The target is a DUF86 domain-containing protein from Methanoregula.

Target sequence: MHRTTLQFLDDILESIANIEEDTSGITFEDFSKDRRRRDAVIRNFQVIGEAIKNLPMDLKERYPGTDWKKIAGFRDVLTHVYFGIKYSILWDNATNNLPDLKRAIAKILKEETRRERSPAK

Starting nanobody, numbered sequentially along the chain: EVQLVESGGGVVQPGRSLRLSCAASGFTISSYDMHWVRQAPGKGLEWIGNINSRGTTYYNPSLKSLVTISRDDSTNTLYLQMNSLRAEDTAIYYCARVNSIFSIEIYWGKGTLVTVSS

The two are predicted to dock like this:
Amino acid sequence: MHRTTLQFLDDILESIANIEEDTSGITFEDFSKDRRRRDAVIRNFQVIGEAIKNLPMDLKERYPGTDWKKIAGFRDVLTHVYFGIKYSILWDNATNNLPDLKRAIAKILKEETRRERSPAK
Amino acid sequence: EVQLVESGGGVVQPGRSLRLSCAASGFTISSYDMHWVRQAPGKGLEWIGNINSRGTTYYNPSLKSLVTISRDDSTNTLYLQMNSLRAEDTAIYYCARVNSIFSIEIYWGKGTLVTVSS
């Protein structure tokens, strides 16, 4: 149970790293013209969302500073926006908001790993 | 109450420039992602660009050389500068406030009509 939770936290960090790779060293104009790169970034936000949906509620309650519901639903709200506004929002989240999520998840992973090593009751 | 009121539209000759204003009330524009969007007659919405809370601007690549977005925080007003106007720039122009941090919540202005006609 707790091991599966740690795997979902690792999955989130891996997906963030993939987004960083796909947005590193390019401009918004480069990103907006590259359908494969845009699709890859969107897919990784979906993986993050699915991993968050699988995290236990009691974990999410321990870390209320992270907006779990909003982050988990981000991929779904992107599908409801047809016009070009979505790619500027996608880019801005990938480059400016994702670093905060990365730091939060890394800290949570470390703390939950430590909780796994607590004496059994 | 959140309100967005665009102004500065009207009839303008091709080749001229025009600056649109978006007066905001009920919130501080520098705290949000502010967008310009237009809709030509019989067409869908076309995104023009934005200025985010950090002051960074992004533009639709097809319009980038023709438009500039800015804001004046002291007057809580968003601007769209348009240059070298053409008939295809005839549209209703909207400003929008967007809550964009892992979300897309949009508050639309009422729009202002720009008609480019000789």
């Amino acid at each position: 149970m707790h091991r599966t939770t740690l795997q979902f936290l690792d999955d989130i960090l891996e997906s963030i790293a993939n987004i960083e790779e796909d947005t590193s060293g390019i401009t918004f104009e480069d990103f907006s013209k590259d359908r494969r790169r845009r699709d890859a970034v969107i897919r990784n936000f979906q993986v993050i969302g699915e991993a968050i949906k699988n995290l236990p509620m009691d974990l999410k309650e321990r870390y209320p500073g992270t907006d779990w519901k909003k982050i988990a639903g981000f991929r779904d709200v992107l599908t409801h926006v047809y016009f070009g506004i979505k790619y500027s929002i996608l880019w801005d989240n990938a480059t400016n908001n994702l670093p905060d999520l990365k730091r939060a998840i890394a800290k949570i992973l470390k703390e939950e790993t430590r909780r796994e090593r607590s004496p059994a009751k | 109450e959140v309100q967005l009121v665009e102004s500065g539209g009207g009839v303008v000759q091709p080749g001229r420039s025009l600056r649109l204003s978006c007066a905001a009330s009920g919130f501080t524009i520098s705290s949000y992602d502010m967008h310009w969007v237009r809709q030509a007659p019989g067409k869908g919405l076309e995104w023009i660009g934005n200025i985010n809370s950090r002051g960074t601007t992004y533009y639709n690549p097809s319009l980038k050389s023709l438009v500039t977005i800015s804001r004046d925080d002291s007057t809580n007003t968003l601007y769209l500068q348009m240059n070298s106007l053409r008939a295809e720039d005839t549209a209703i122009y909207y400003c929008a406030r967007v809550n964009s941090i892992f979300s897309i919540e949009i508050y639309w202005g009422k729009g202002t009509l720009v008609t480019v006609s000789s």

All structures and outcomes here are computational predictions, and none has been confirmed by experiment.

The first trial makes the change Arg54Trp in the binder's CDR2 loop, which is expected to reduce affinity greatly. Arg54 forms a salt bridge with target Asp92 and rests against target Asn96. Tryptophan removes the charge and adds a bulky ring, either of which could be costly, but the variant cannot be placed reliably on the target. The starting design remains the current lead.

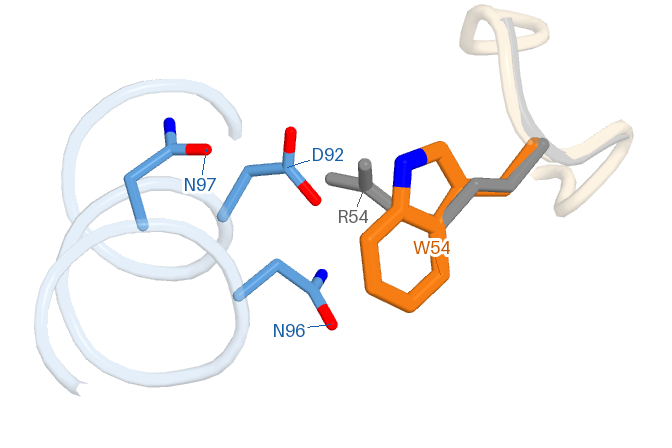
Arg54Trp overlaid on the earlier pose, with the old side chain in gray, the new one in orange, and target Asp92, Asn96 and Asn97 in blue. Dashes in these pictures mark polar contacts in a single prediction; only those that persist from model to model count as bonds in the text.

Phe102Val, in CDR3, is strongly disfavored by the calculation. Phe102 sits among the target's helical residues Phe45, Lys70, Ile71, Phe74, Asn93, Asn97 and Leu98, and makes a backbone hydrogen bond to Asn93. Valine reaches only target Lys69 and Lys70, and the binder's neighboring Ser100 and Ile101 lose their contacts too. The phenyl ring appears to anchor the loop in a largely hydrophobic pocket that valine is too short to fill.

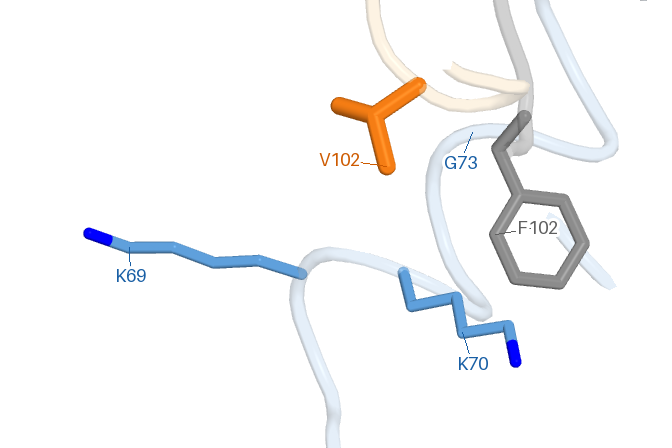
Phe102Val near target Lys69, Lys70 and Gly73, with the old binder overlaid on the new pose.

With Phe102Tyr, the nanobody is expected to be a weaker binder than the current lead. Tyrosine lies outside the pocket, against target Asp67, Lys69 and Lys70, and the loop loses its backbone hydrogen bonds to target Asn93. The hydroxyl is probably hard to bury among nonpolar side chains, and its new hydrogen bond to Asp67 seems to be only partial compensation.

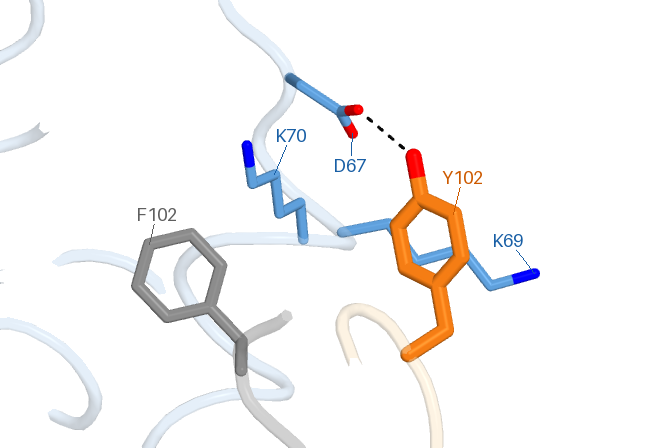
Phe102Tyr near target Asp67, Lys69 and Lys70, with the old binder overlaid on the new pose.

The next trial combines Val98Thr, Ser100Thr and Phe102Thr in CDR3 and is expected to reduce affinity. Thr102 retains only target Lys70, positions 100 and 102 lose their hydrogen bonds to target Asn93, and position 98 stays marginal. Binder Ile101 shifts onto target Phe74 and Asn93, while binder Asn50 gains a hydrogen bond to target Ser88. These gains may soften the loss of the ring, though the three changes cannot be judged separately.

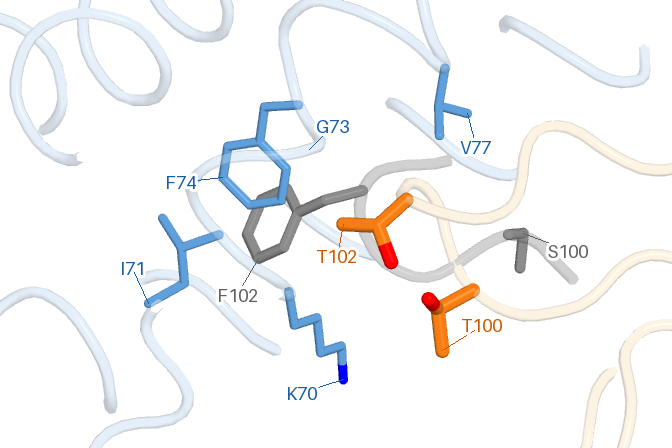
Phe102Thr and Ser100Thr near target Lys70, Ile71 and Phe74, with the old binder overlaid on the new pose.

The calculation strongly disfavors Phe102Glu. No dependable model of the complex emerges, so the reason can only be inferred from the original pocket. Target Phe45, Ile71, Phe74 and Leu98 would offer a carboxylate little to replace the water it sheds on burial.

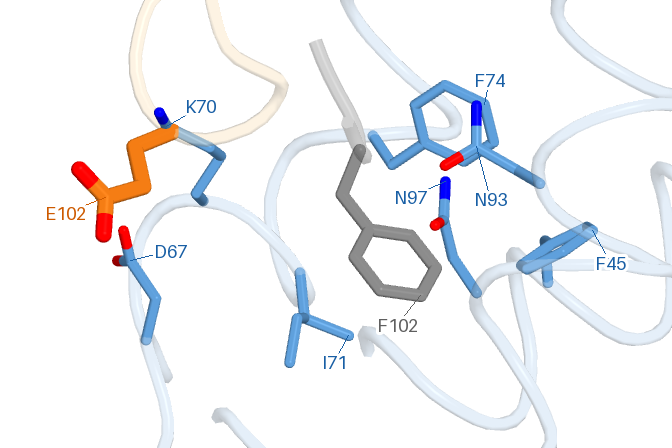
Phe102Glu overlaid on the earlier pose, among target Phe45, Lys70, Ile71 and Phe74.

Tyr59Leu in CDR2 and Ile101Phe in CDR3 are together expected to enhance affinity. The contacts do not show why: position 59 still only grazes target Phe28, and position 101 still lies against target Asn97. A phenyl ring may cover that asparagine more fully, but either change could be responsible. Both are carried forward in the current lead.

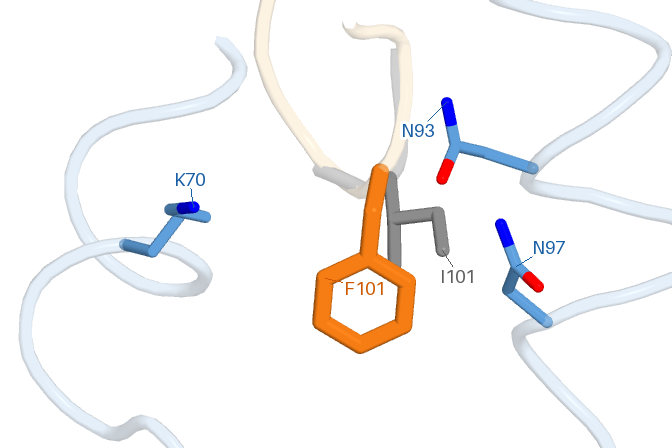
Ile101Phe with target Lys70, Asn93 and Asn97.

Thr56Asn, in CDR2, is favored by the calculation and joins the current lead. Threonine has no consistent partner on the target, whereas asparagine just reaches target Asn96. An amide is a reasonable neighbor for another amide, but so light a contact explains little, especially as binder Leu45 loses a contact with target Tyr82.

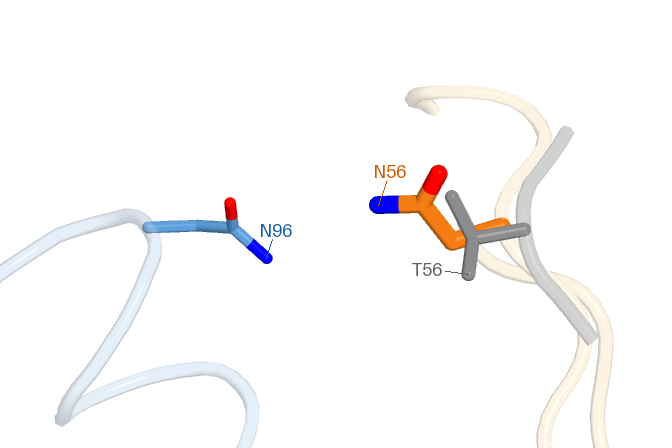
Thr56Asn with target Asn96.

Arg54Tyr is expected to give a much weaker binder. In the current lead, Arg54 rests against target Asn96, although its original salt bridge is no longer evident. The tyrosine variant has no reliable binding position, so its contacts cannot account for the result, and arginine stays.

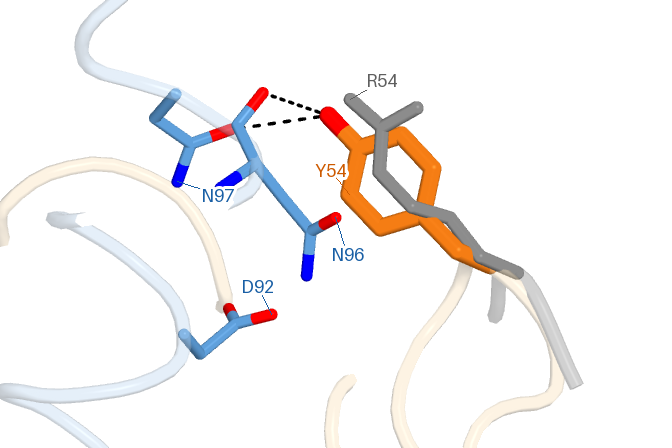
Arg54Tyr with target Asp92, Asn96 and Asn97.

A trial of Tyr58Val, Leu59Met and Phe102Leu is expected to reduce affinity sharply. It removes two aromatic rings, that of Tyr58 from target Phe28 and Trp91 and that of Phe102 from its pocket. Smaller aliphatic side chains plausibly cover these surfaces less well, but the modelled complex is too uncertain to show this, and no single change can be blamed.

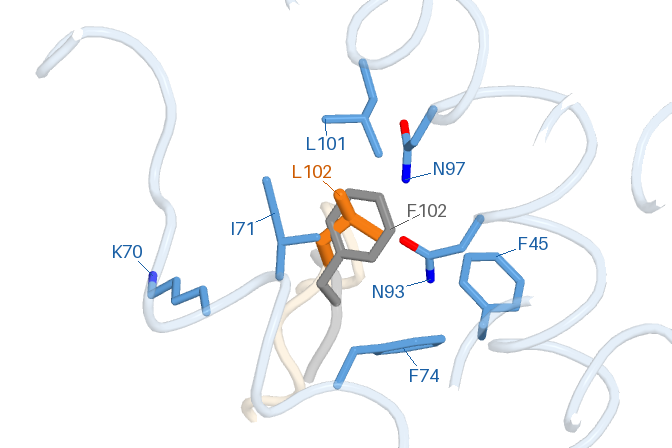
Phe102Leu among target Phe45, Ile71, Phe74 and Asn93.

The CDR2 pair Asn50Ser and Tyr58Pro is strongly disfavored by the calculation. Pro58 keeps contact with target Phe28 but loses target Trp91, and Ser50 gives up a faint contact with target Ser88. Binder Asp33 also comes close to target Asp92, bringing two negative charges together. Lost aromatic packing, repulsion and proline's constraint on the backbone may all contribute.

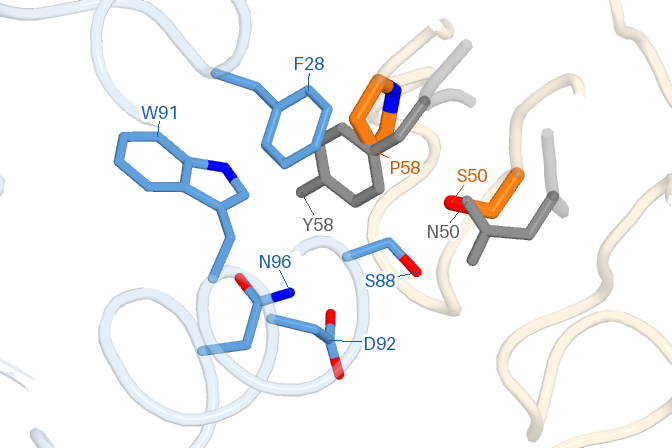
Tyr58Pro and Asn50Ser with target Phe28, Ser88, Trp91 and Asp92.

With Tyr58Met and Phe102Trp, the design is expected to be a far weaker binder. Yet Trp102 keeps all of phenylalanine's partners, and Met58 touches target Phe28, Ser88 and Trp91. Elsewhere, the framework gains contacts with target Tyr82 and Ile85, while binder Asn52 loses its hydrogen bond to target Asp92 and binder Ile104 leaves target Lys86. The binder may be shifting to accommodate the new side chains, so touching the same residues need not mean fitting them equally well.

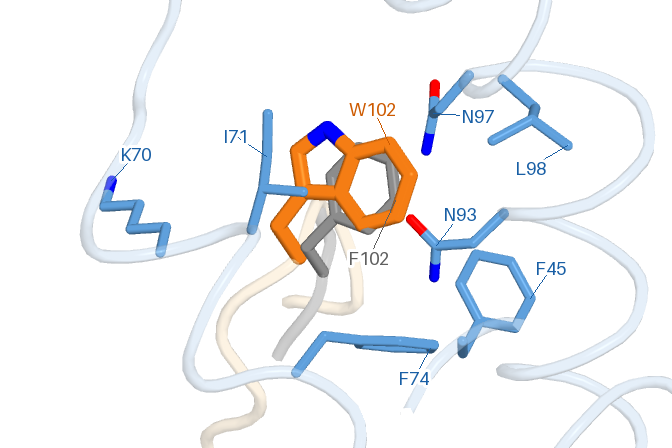
Phe102Trp among target Phe45, Ile71, Phe74 and Leu98.

Arg54Tyr and Thr57Ile in CDR2, together with Asn99Ile in CDR3, are expected to enhance affinity, and all three enter the current lead. Tyr54 keeps the contact with target Asn96 and adds a hydrogen bond to target Asn97, as suits a ring with a polar tip. Ile57 has no steady partner on the target, and Ile99 only brushes target Lys70. Because Arg54Tyr alone is strongly disfavored in the same background, one or both isoleucines evidently make the difference, perhaps by shaping the loops.

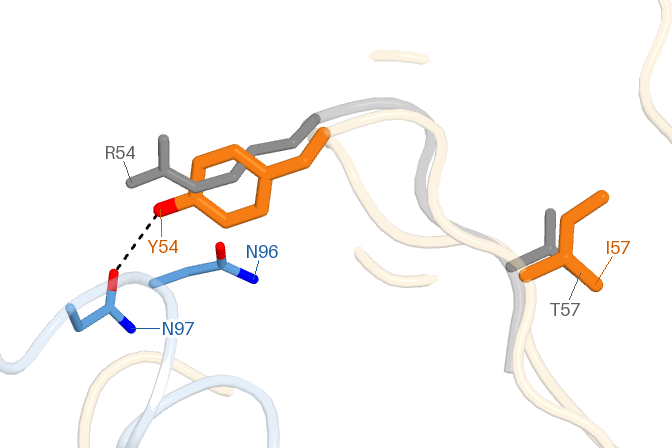
Arg54Tyr and Thr57Ile with target Asn96 and Asn97.

The combination of Tyr54Arg, Phe101Pro and Ile104Phe is strongly disfavored by the calculation. Arginine makes the same contacts as tyrosine here, which points toward the CDR3 changes. Pro101 loses target Asn97, and Phe104 keeps target Val77 and Val81 but loses Lys86 and Ile89. Binder Ser100 also parts from target Ile89 and Asn93, suggesting that the rigid proline, the larger ring or both displace the loop.

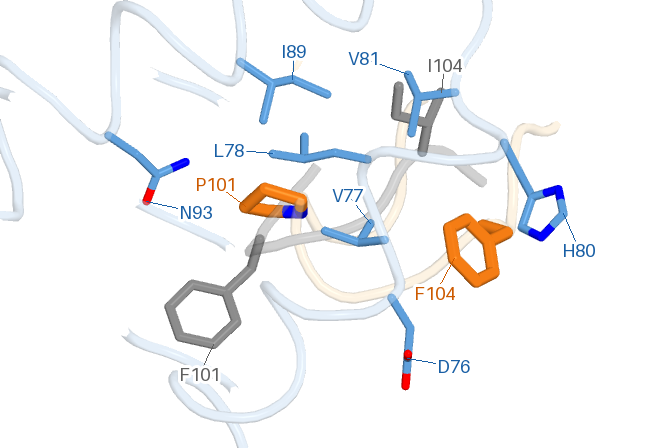
Ile104Phe and Phe101Pro near target Val77, Val81, Ile89 and Asn93, with the old binder overlaid on the new pose.

Ser100Asp with Ile106Leu, both in CDR3, is expected to reduce affinity greatly. Asp100 preserves the backbone hydrogen bond to target Asn93, but loses the packing against target Ile89 and places a negative charge near target Asp92. Position 106 is peripheral before and after. Repulsion is therefore the likelier cause, although the trial does not isolate it.

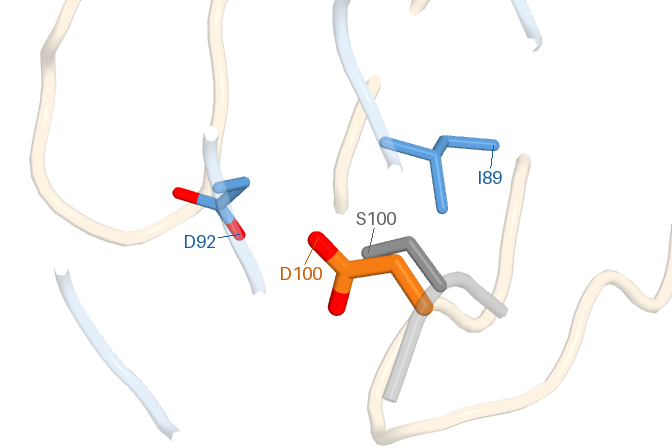
Ser100Asp with target Ile89 and Asp92.

Ser100Thr and Phe102Met together are expected to produce a much weaker binder, whose position on the target is uncertain. Both changes affect residues that hold CDR3 against target Asn93. Flexible methionine may fill the pocket less well than a flat ring, and threonine's extra methyl group may crowd the loop.

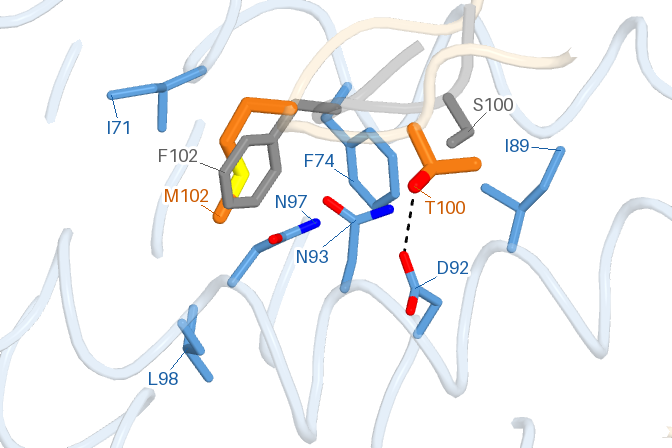
Phe102Met and Ser100Thr with target Ile71, Phe74, Ile89 and Asn93.

His35Leu, Tyr58Asp and Phe101Asp, one change in each CDR, are strongly disfavored by the calculation. In the current lead, His35 meets target Ile85, Tyr58 covers target Phe28, Ser88 and Trp91, and Phe101 lies on target Asn97. The variant yields no trustworthy complex, but exchanging two rings for carboxylates probably sacrifices packing and adds negative charge to a face that must approach target Asp92.

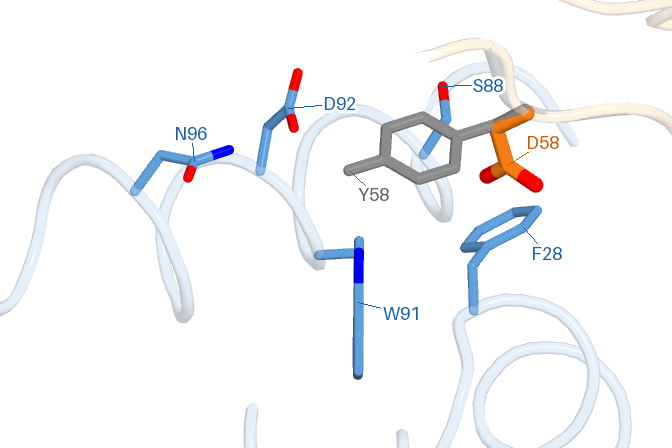
Tyr58Asp overlaid on the earlier pose, with target Phe28, Ser88, Trp91 and Asp92.

The best design overall carries Arg54Tyr, Thr56Asn, Thr57Ile, Tyr59Leu, Asn99Ile and Ile101Phe. Its interface is predicted with confidence, and it is expected to be a much stronger binder than the starting nanobody.

Final sequence: EVQLVESGGGVVQPGRSLRLSCAASGFTISSYDMHWVRQAPGKGLEWIGNINSYGNIYLNPSLKSLVTISRDDSTNTLYLQMNSLRAEDTAIYYCARVISFFSIEIYWGKGTLVTVSS

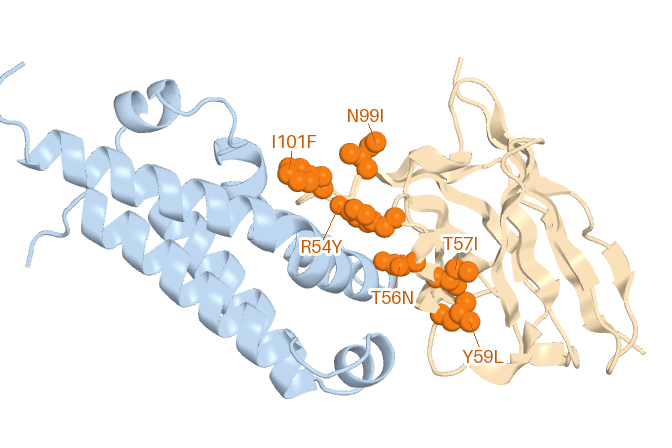
The final complex, with the target in pale blue, the binder in pale orange and the side chains that differ from the start as orange spheres.

Against this target, the predictions favor a binder with phenylalanine at position 102, seated among target Phe45, Ile71, Phe74 and Leu98. Every variant that replaces it fares worse, even with another aromatic ring. Around that anchor, they favor a small, neutral Ser100, backbone hydrogen bonds from positions 100 and 102 to target Asn93, and an aliphatic Ile104 against target Val77, Val81 and Ile89. They also favor the ring of Tyr58 on target Phe28 and Trp91, although the evidence for positions 58, 100 and 104 comes only from combined changes.

The favored designs retain supporting contacts that are never tested individually. Binder His35 and Trp47 meet target Ile85, binder Leu45 and Trp108 meet target Phe83, binder Asn52 hydrogen-bonds to target Asp92, and binder Lys64 pairs with target Glu29.

The predicted gains accompany changes beside target Asn96 and Asn97: Asn56 on its own, Phe101 with Leu59, and Tyr54 when joined by Ile57 and Ile99. The predictions argue against acidic side chains near target Asp92, polar or undersized residues in the hydrophobic pocket, and an aromatic replacement for Arg54 made alone. Combinations that put proline at binder position 58 or 101 are also disfavored.